# Side-chain swaps in a minibinder for a Bacillota TetR-type protein

The target is an HTH tetR-type domain-containing protein from Bacillota.

Target sequence: MHKKINATTEKIYDAFAEVLLEKAYADVRIQDVLDKSGVARSTFYAHYKTKEELLKSICSTIFGHVFSHSLAEEKSHDFSKSSIFDYKHFITHIFYHLHDEKTLVHAILLSQSKDIFLNYLRGELAEFATACVENNFVTGKNLPKSLKVNSIIENFVLLVEYWDETSFADTPERLTDYFLIMNE

Starting binder sequence: METEEERRHRFRIYYNLQFLYSEKKEKGASEEILEQLKEAMKKLYPDPANVQKALEKLKEIAAQQ

Here is the predicted structure of the unmutated complex.
Amino acid sequence: MHKKINATTEKIYDAFAEVLLEKAYADVRIQDVLDKSGVARSTFYAHYKTKEELLKSICSTIFGHVFSHSLAEEKSHDFSKSSIFDYKHFITHIFYHLHDEKTLVHAILLSQSKDIFLNYLRGELAEFATACVENNFVTGKNLPKSLKVNSIIENFVLLVEYWDETSFADTPERLTDYFLIMNE
Amino acid sequence: METEEERRHRFRIYYNLQFLYSEKKEKGASEEILEQLKEAMKKLYPDPANVQKALEKLKEIAAQQ
């Protein structure tokens, strides 16, 4: 991911990842993040009111440019590149964003925050997976639409977990090829 | 301003435009047609009110070769 976040936000994200390696998300306190980041309490609260807002901000940073969470953020997105106009390049673009944040993604996936993060990803994938089914991406099977949609979502999630388990060794393009093969 | 349901609808149209773009590009559509699709997708990011306009453009482009 090519980030447009400031140094303060980056310190907070890195601290959050470190705290998640040490304790369960349910047990994470904002003071833990302050201690790790060195960021003043007033500065943290200028950005986030709760740890849930922080986790949502992390998800938004990883997925926001790809899944368009706000119009203000999208004005900074570089539409001169063709990577978001074609569905295959869009899949690859998602993987590039995950790769850019791989240390944070790895920390989250090892932690008790894993299901929270993956459920955000599933939610963001829902409309894309539905469009995939509407465009015959998953062919030939006499299955209910919702089951086809869920199979696409879970194949993507499986690939993210696989990629983390293999230390992000494959390129985003290679992961895209796997995704296309899995959904044939 | 935009509800979650309106956002989801906007992105469903955007993703369908991605598939249409891919199909037209693979079939050798003109740069003019491909640019129309890009412009339709760009409008979906900055203004949710463009959803209806994007649907009309999608119907037009789907009828073109």

All structures and binding effects described here are computational predictions, not measurements.

## Candidate 1

The starting binder, the first template, receives Y to R at position 15 (helix 1) and Y to K at position 45 (a loop). Predicted binding is weaker, and the template stays. Binder Y15 originally lies against target F90, E127 and F128, while Y45 hydrogen-bonds to target S68. The candidate cannot be placed reliably. Charged side chains may substitute poorly for these rings, but their effects are not separated.

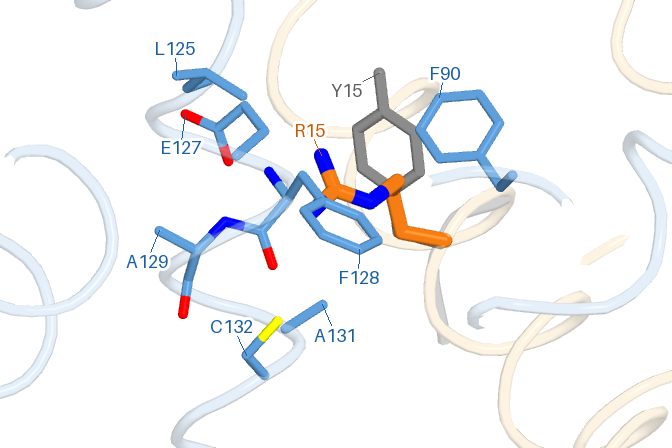
Y to R at position 15, overlaid on the template's pose, with the old side chain gray, the new one orange and target residues, including F90, E127 and F128, blue. Here and below, any dashes link polar atoms that lie close in one sampled model; the description keeps to bonds found in a majority of the models.

## Candidate 2

The swaps F to M at position 11 (helix 1) and K to E at position 38 (helix 2) are predicted to be beneficial. Binder F11 touches target F67 and S68, whereas the flexible M11 touches only S68. Position 38 stays against target F85 despite its reversed charge. These contacts do not explain the gain. This candidate becomes the template.

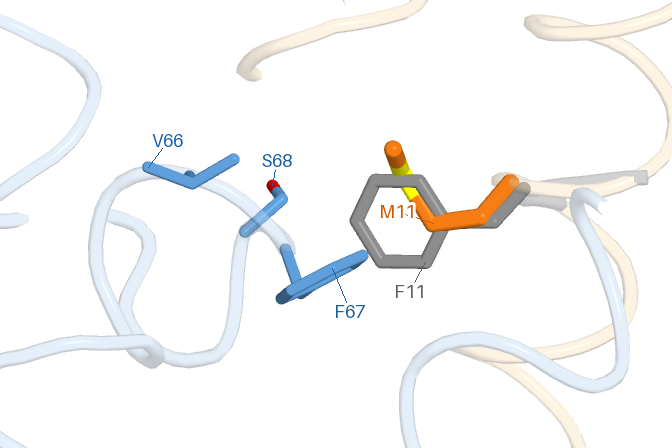
F to M at position 11, with target V66, F67 and S68.

## Candidate 3

With Q to L at position 18 (helix 1) and M to Q at position 41 (helix 2), the binder is predicted to bind more tightly. Binder L18 gives up a hydrogen bond to the target I84 backbone but stays among target F85, D86, Y87 and F90, a largely aromatic site that plausibly suits leucine. Binder Q41 keeps methionine's contact with target F85 and adds a hydrogen bond to its backbone. Either could contribute, and both enter the template.

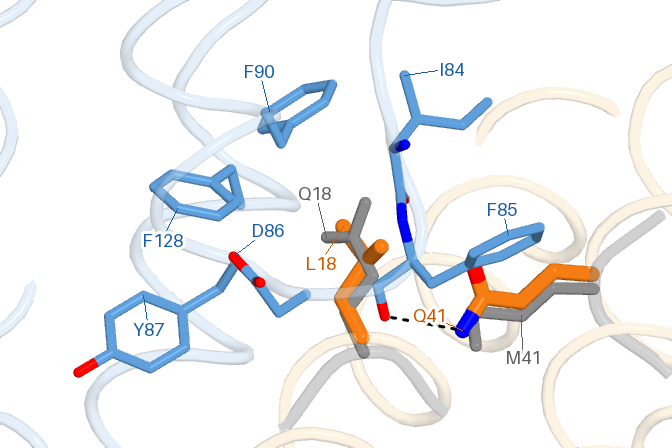
Q to L at position 18 and M to Q at position 41, with target I84 to Y87 and F90.

## Candidate 4

Combining R to Q at position 12 (helix 1) with Y to R at position 45 gives a large predicted loss. Binder R12 forms salt bridges with target E127 and E134, which uncharged Q12 replaces with a hydrogen bond to E134. Binder R45 touches target L71, abandoning tyrosine's contacts with S68 and the H65 backbone, and the pose shifts. Lost charge pairing is one likely cause. The template stands.

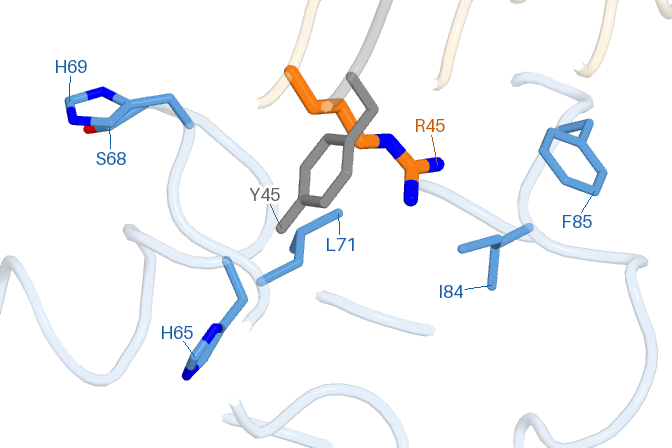
Y to R at position 45, with target H65, S68, H69 and L71.

## Candidate 5

Here the swaps are R to Y at position 12 and F to D at position 19, both in helix 1. Predicted binding is much weaker, and neither is kept. No dependable pose emerges. Tyrosine cannot reproduce the salt bridges of binder R12, and aspartate puts a charge where binder F19 nestles among target Y87, F128, A131, C132, N135 and F137.

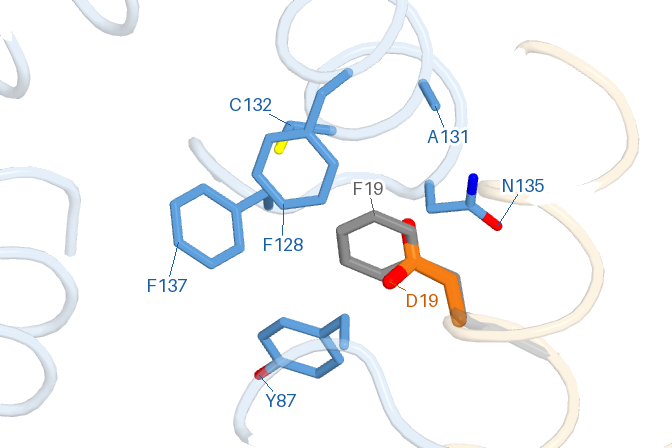
F to D at position 19, overlaid on the template's pose, with target Y87, F128, C132 and F137.

## Candidate 6

Alone, Y to V at position 15 is predicted to be strongly deleterious. Binder V15 touches target F128 and A131 but no longer reaches F90 or E127. Valine is hydrophobic but short and less suited to a helix, so this site probably needs the ring's reach. Y15 stays.

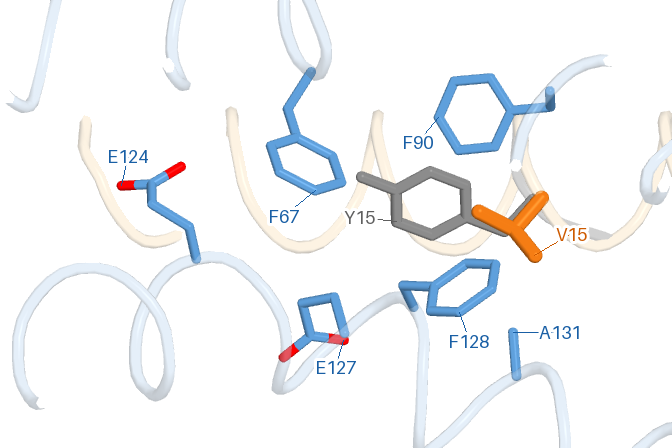
Y to V at position 15, with target F90, E127, F128 and A131.

## Candidate 7

The swap M to K at position 11 is predicted to be roughly neutral. Binder K11 trades nonpolar contact with target F67 for a hydrogen bond to its backbone and a salt bridge to target E124. Meanwhile, binder R7 loses its own bridge to E124, and binder R10 and Y45 lose contact with target S68. Gains and losses may cancel. The template keeps M11.

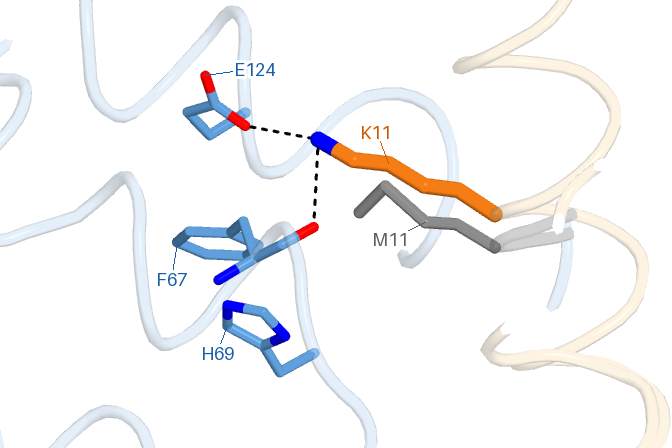
M to K at position 11, with target F67, H69 and E124.

## Candidate 8

Carrying F to Y at position 19 and Y to L at position 21 (helix 1), this candidate is far inferior by the score and is dropped. Binder Y19 keeps phenylalanine's neighbors, though its hydroxyl may be costly to bury. Binder L21 touches target I84 instead of F85 and D86, and binder E38, Q41 and K42 also lose contact with F85. Uncovering that ring may matter, but neither swap is isolated.

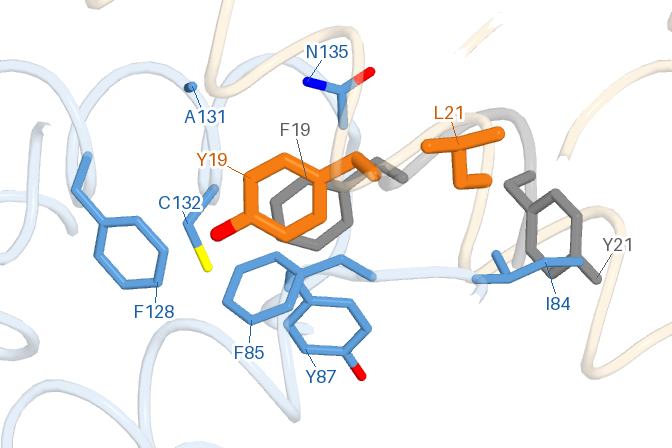
F to Y at position 19 and Y to L at position 21, with target I84, F85, Y87 and F128.

## Candidate 9

A predicted loss follows Q to N at position 41 and Y to W at position 45. The shorter binder N41 still touches target F85 but loses the bond to its backbone. The bulkier binder W45 leaves target H65 and S68 for H69, S70 and L71. Each swap forfeits a backbone hydrogen bond, which may explain the result. The template is unchanged.

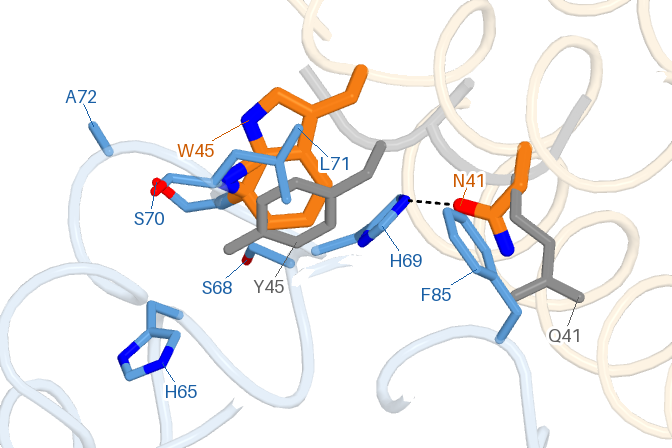
Q to N at position 41 and Y to W at position 45, with target H65, S68 to L71 and F85.

## Candidate 10

With R to I at position 7 (helix 1) and L to F at position 18, the binder is predicted to bind much more weakly. Binder R7 rests against target H69 and pairs with E124, whereas I7 only grazes H69. Binder F18 retains leucine's contacts and adds target I84, but binder Y14 loses contact with target F90. Both the lost salt bridge and crowding may contribute. Neither swap is retained.

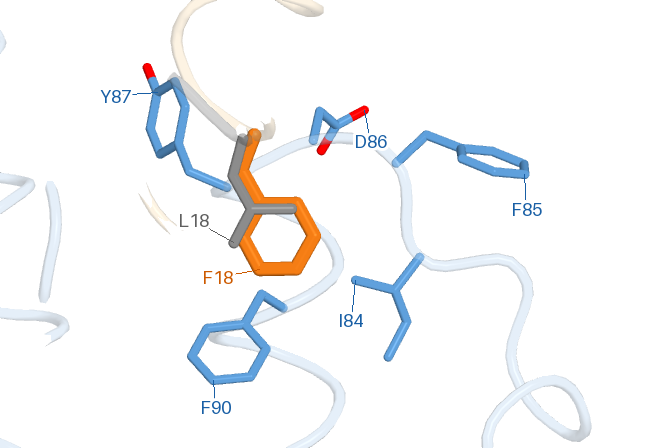
L to F at position 18, with target I84 to Y87 and F90.

## Candidate 11

The swaps L to S at position 18 and S to G at position 22 (helix 1) produce a large predicted loss and are discarded. Small, polar binder S18 keeps only target Y87 from leucine's contacts. Binder G22 loses serine's contact with Y87 and just brushes target D86. The aromatic patch is probably underfilled, and glycine may also loosen the helix.

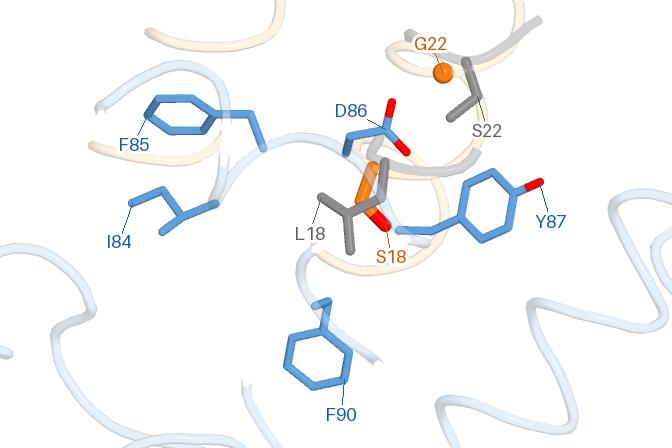
L to S at position 18 and S to G at position 22, with target F85, D86, Y87 and F90.

## Candidate 12

On its own, F to D at position 19 is predicted to be strongly deleterious. The binder again lacks a reliable pose, so this swap could account for candidate 5 without any change at position 12. The target's largely nonpolar pocket presumably cannot compensate for stripping water from a carboxylate. F19 stays.

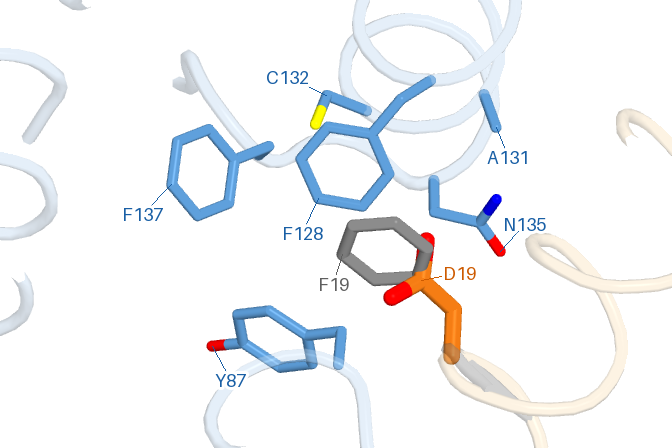
F to D at position 19, overlaid on the template's pose, with target Y87, F128, A131 and F137.

## Candidate 13

Pairing N to D at position 16 (helix 1) with E to D at position 38 makes predicted binding weaker. Binder positions 16 and 38 keep their respective partners, target N135 and F85, but the pose shifts and binder R12 loses its bridge to target E127. A new negative charge near target E134 may be unfavorable, though the swaps are not separated. The template stands.

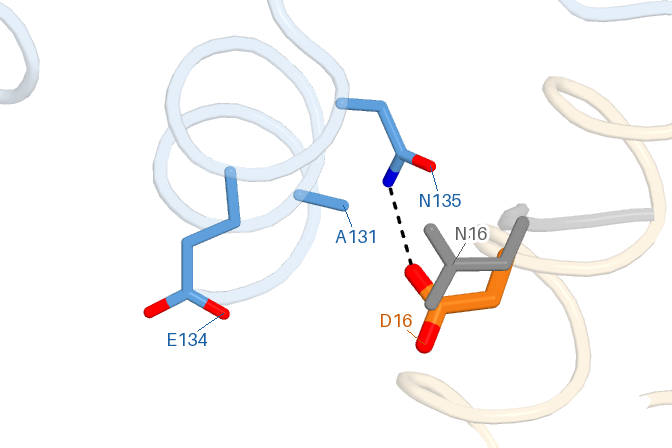
N to D at position 16, with target A131, E134 and N135.

## Candidate 14

This candidate combines F to D at position 19 with Y to L at position 21 and is far inferior by the score. Its placement on the target is uncertain. Since binder D19 alone has that effect, little can be inferred about removing the Y21 ring from target F85 and D86. Both swaps are dropped.

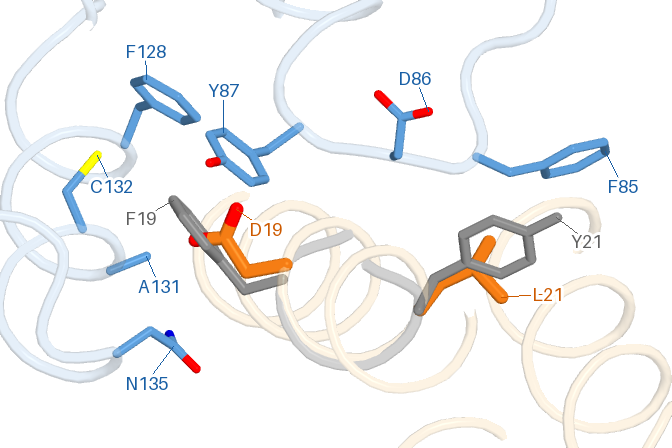
F to D at position 19 and Y to L at position 21, overlaid on the template's pose, with target F85, D86, Y87 and F128.

## Candidate 15

The single swap R to G at position 7 gives much weaker predicted binding. Binder G7 makes no lasting contact, giving up target H69 and E124, and binder R10 loses its bond to the target S68 backbone. Together with candidate 10, this suggests that arginine's length and charge matter, although glycine may also destabilize the helix. R7 stays.

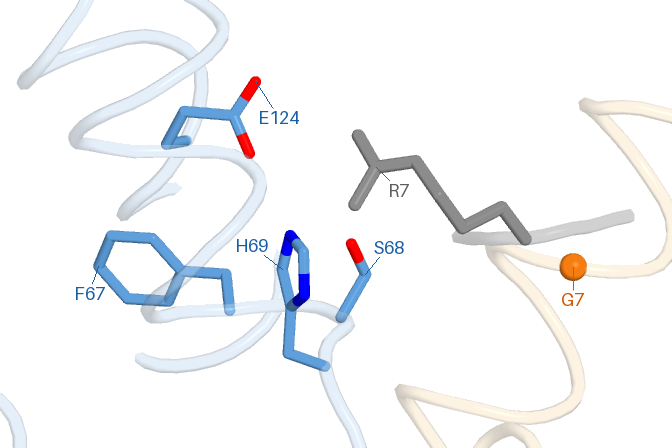
R to G at position 7, with target F67, S68, H69 and E124.

## Candidate 16

With R to V at position 8 (helix 1) and E to Q at position 38, the predicted loss is large. Binder positions 8 and 38 still touch target E127 and F85, respectively, and binder R12 loses contact with target A131. These modest changes explain little, though removing a positive charge beside E127 may contribute. The template is kept.

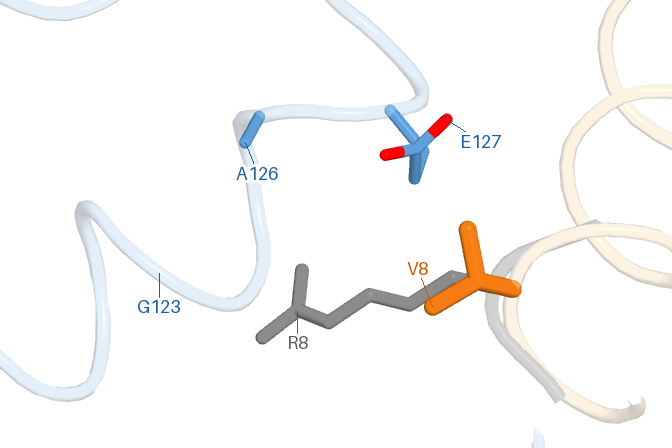
R to V at position 8, with target G123, A126 and E127.

## Candidate 17

Tested alone, L to F at position 18 is predicted to be deleterious. Binder F18 adds target L71 to leucine's contacts, but binder M11 and Y14 lose contact with target F67 and F90, respectively. The larger ring may displace its neighbors. The loss is milder than in candidate 10, which points to an added cost from I7 there. L18 stays.

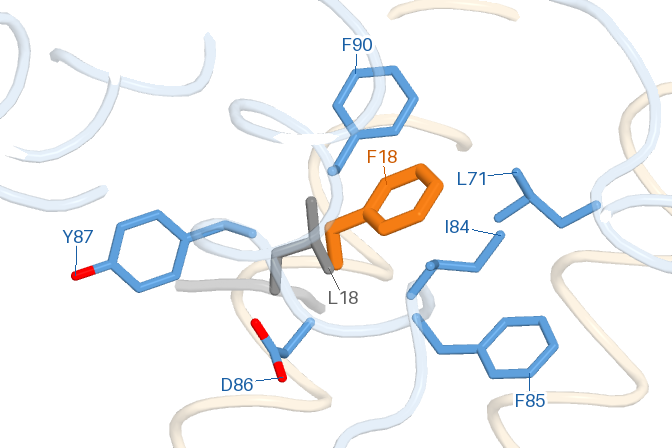
L to F at position 18, with target L71, F85, Y87 and F90.

## Candidate 18

The swap E to K at position 35 (helix 2) brings a predicted gain and enters the template. Neither side chain makes persistent contact with the target, so direct contacts cannot explain it. Longer-range electrostatics or an effect on the binder's own fold is possible.

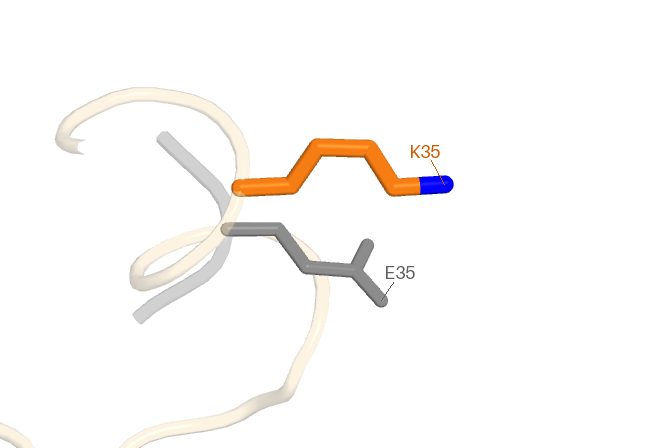
E to K at position 35, with no target residue close enough to be drawn.

## Final design and target preferences

Candidate 18 is the best design overall, with a confidently modelled interface and much stronger predicted binding than the starting binder. It carries M11, L18, K35, E38 and Q41.

Final binder sequence: METEEERRHRMRIYYNLLFLYSEKKEKGASEEILKQLEEAQKKLYPDPANVQKALEKLKEIAAQQ

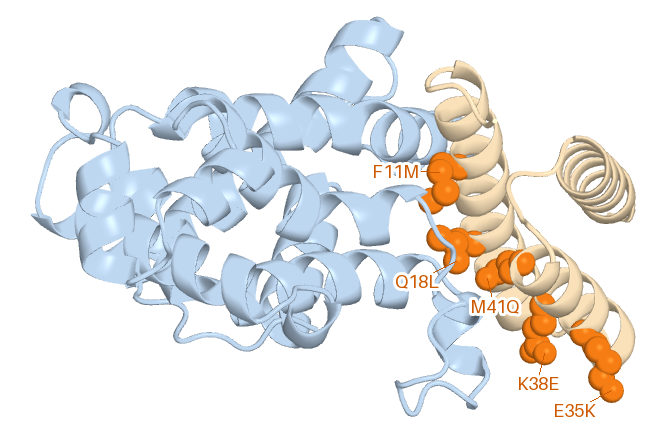
The final complex, with the target pale blue, the binder pale orange and side chains that differ from the start as orange spheres.

The predictions favor a hydrophobic core on binder helix 1: a tyrosine ring at position 15 spanning target F90 and F128, leucine at 18 against F85, Y87 and F90, and phenylalanine at 19 in the pocket lined by Y87, F128 and F137. They disfavor valine at 15, a bulkier ring at 18 and aspartate at 19.

Beside this core, they favor arginine at binder position 7 for target E124. Paired swaps suggest, less firmly, keeping binder R8 and R12 near target E127 and E134, Y21 against F85, and Q41 bonded to the F85 backbone. Binder position 11 accepts methionine or lysine, and lysine is preferred over glutamate at 35, away from the interface. Extra contacts alone do not ensure a predicted gain, so swaps that disturb neighboring contacts are best avoided.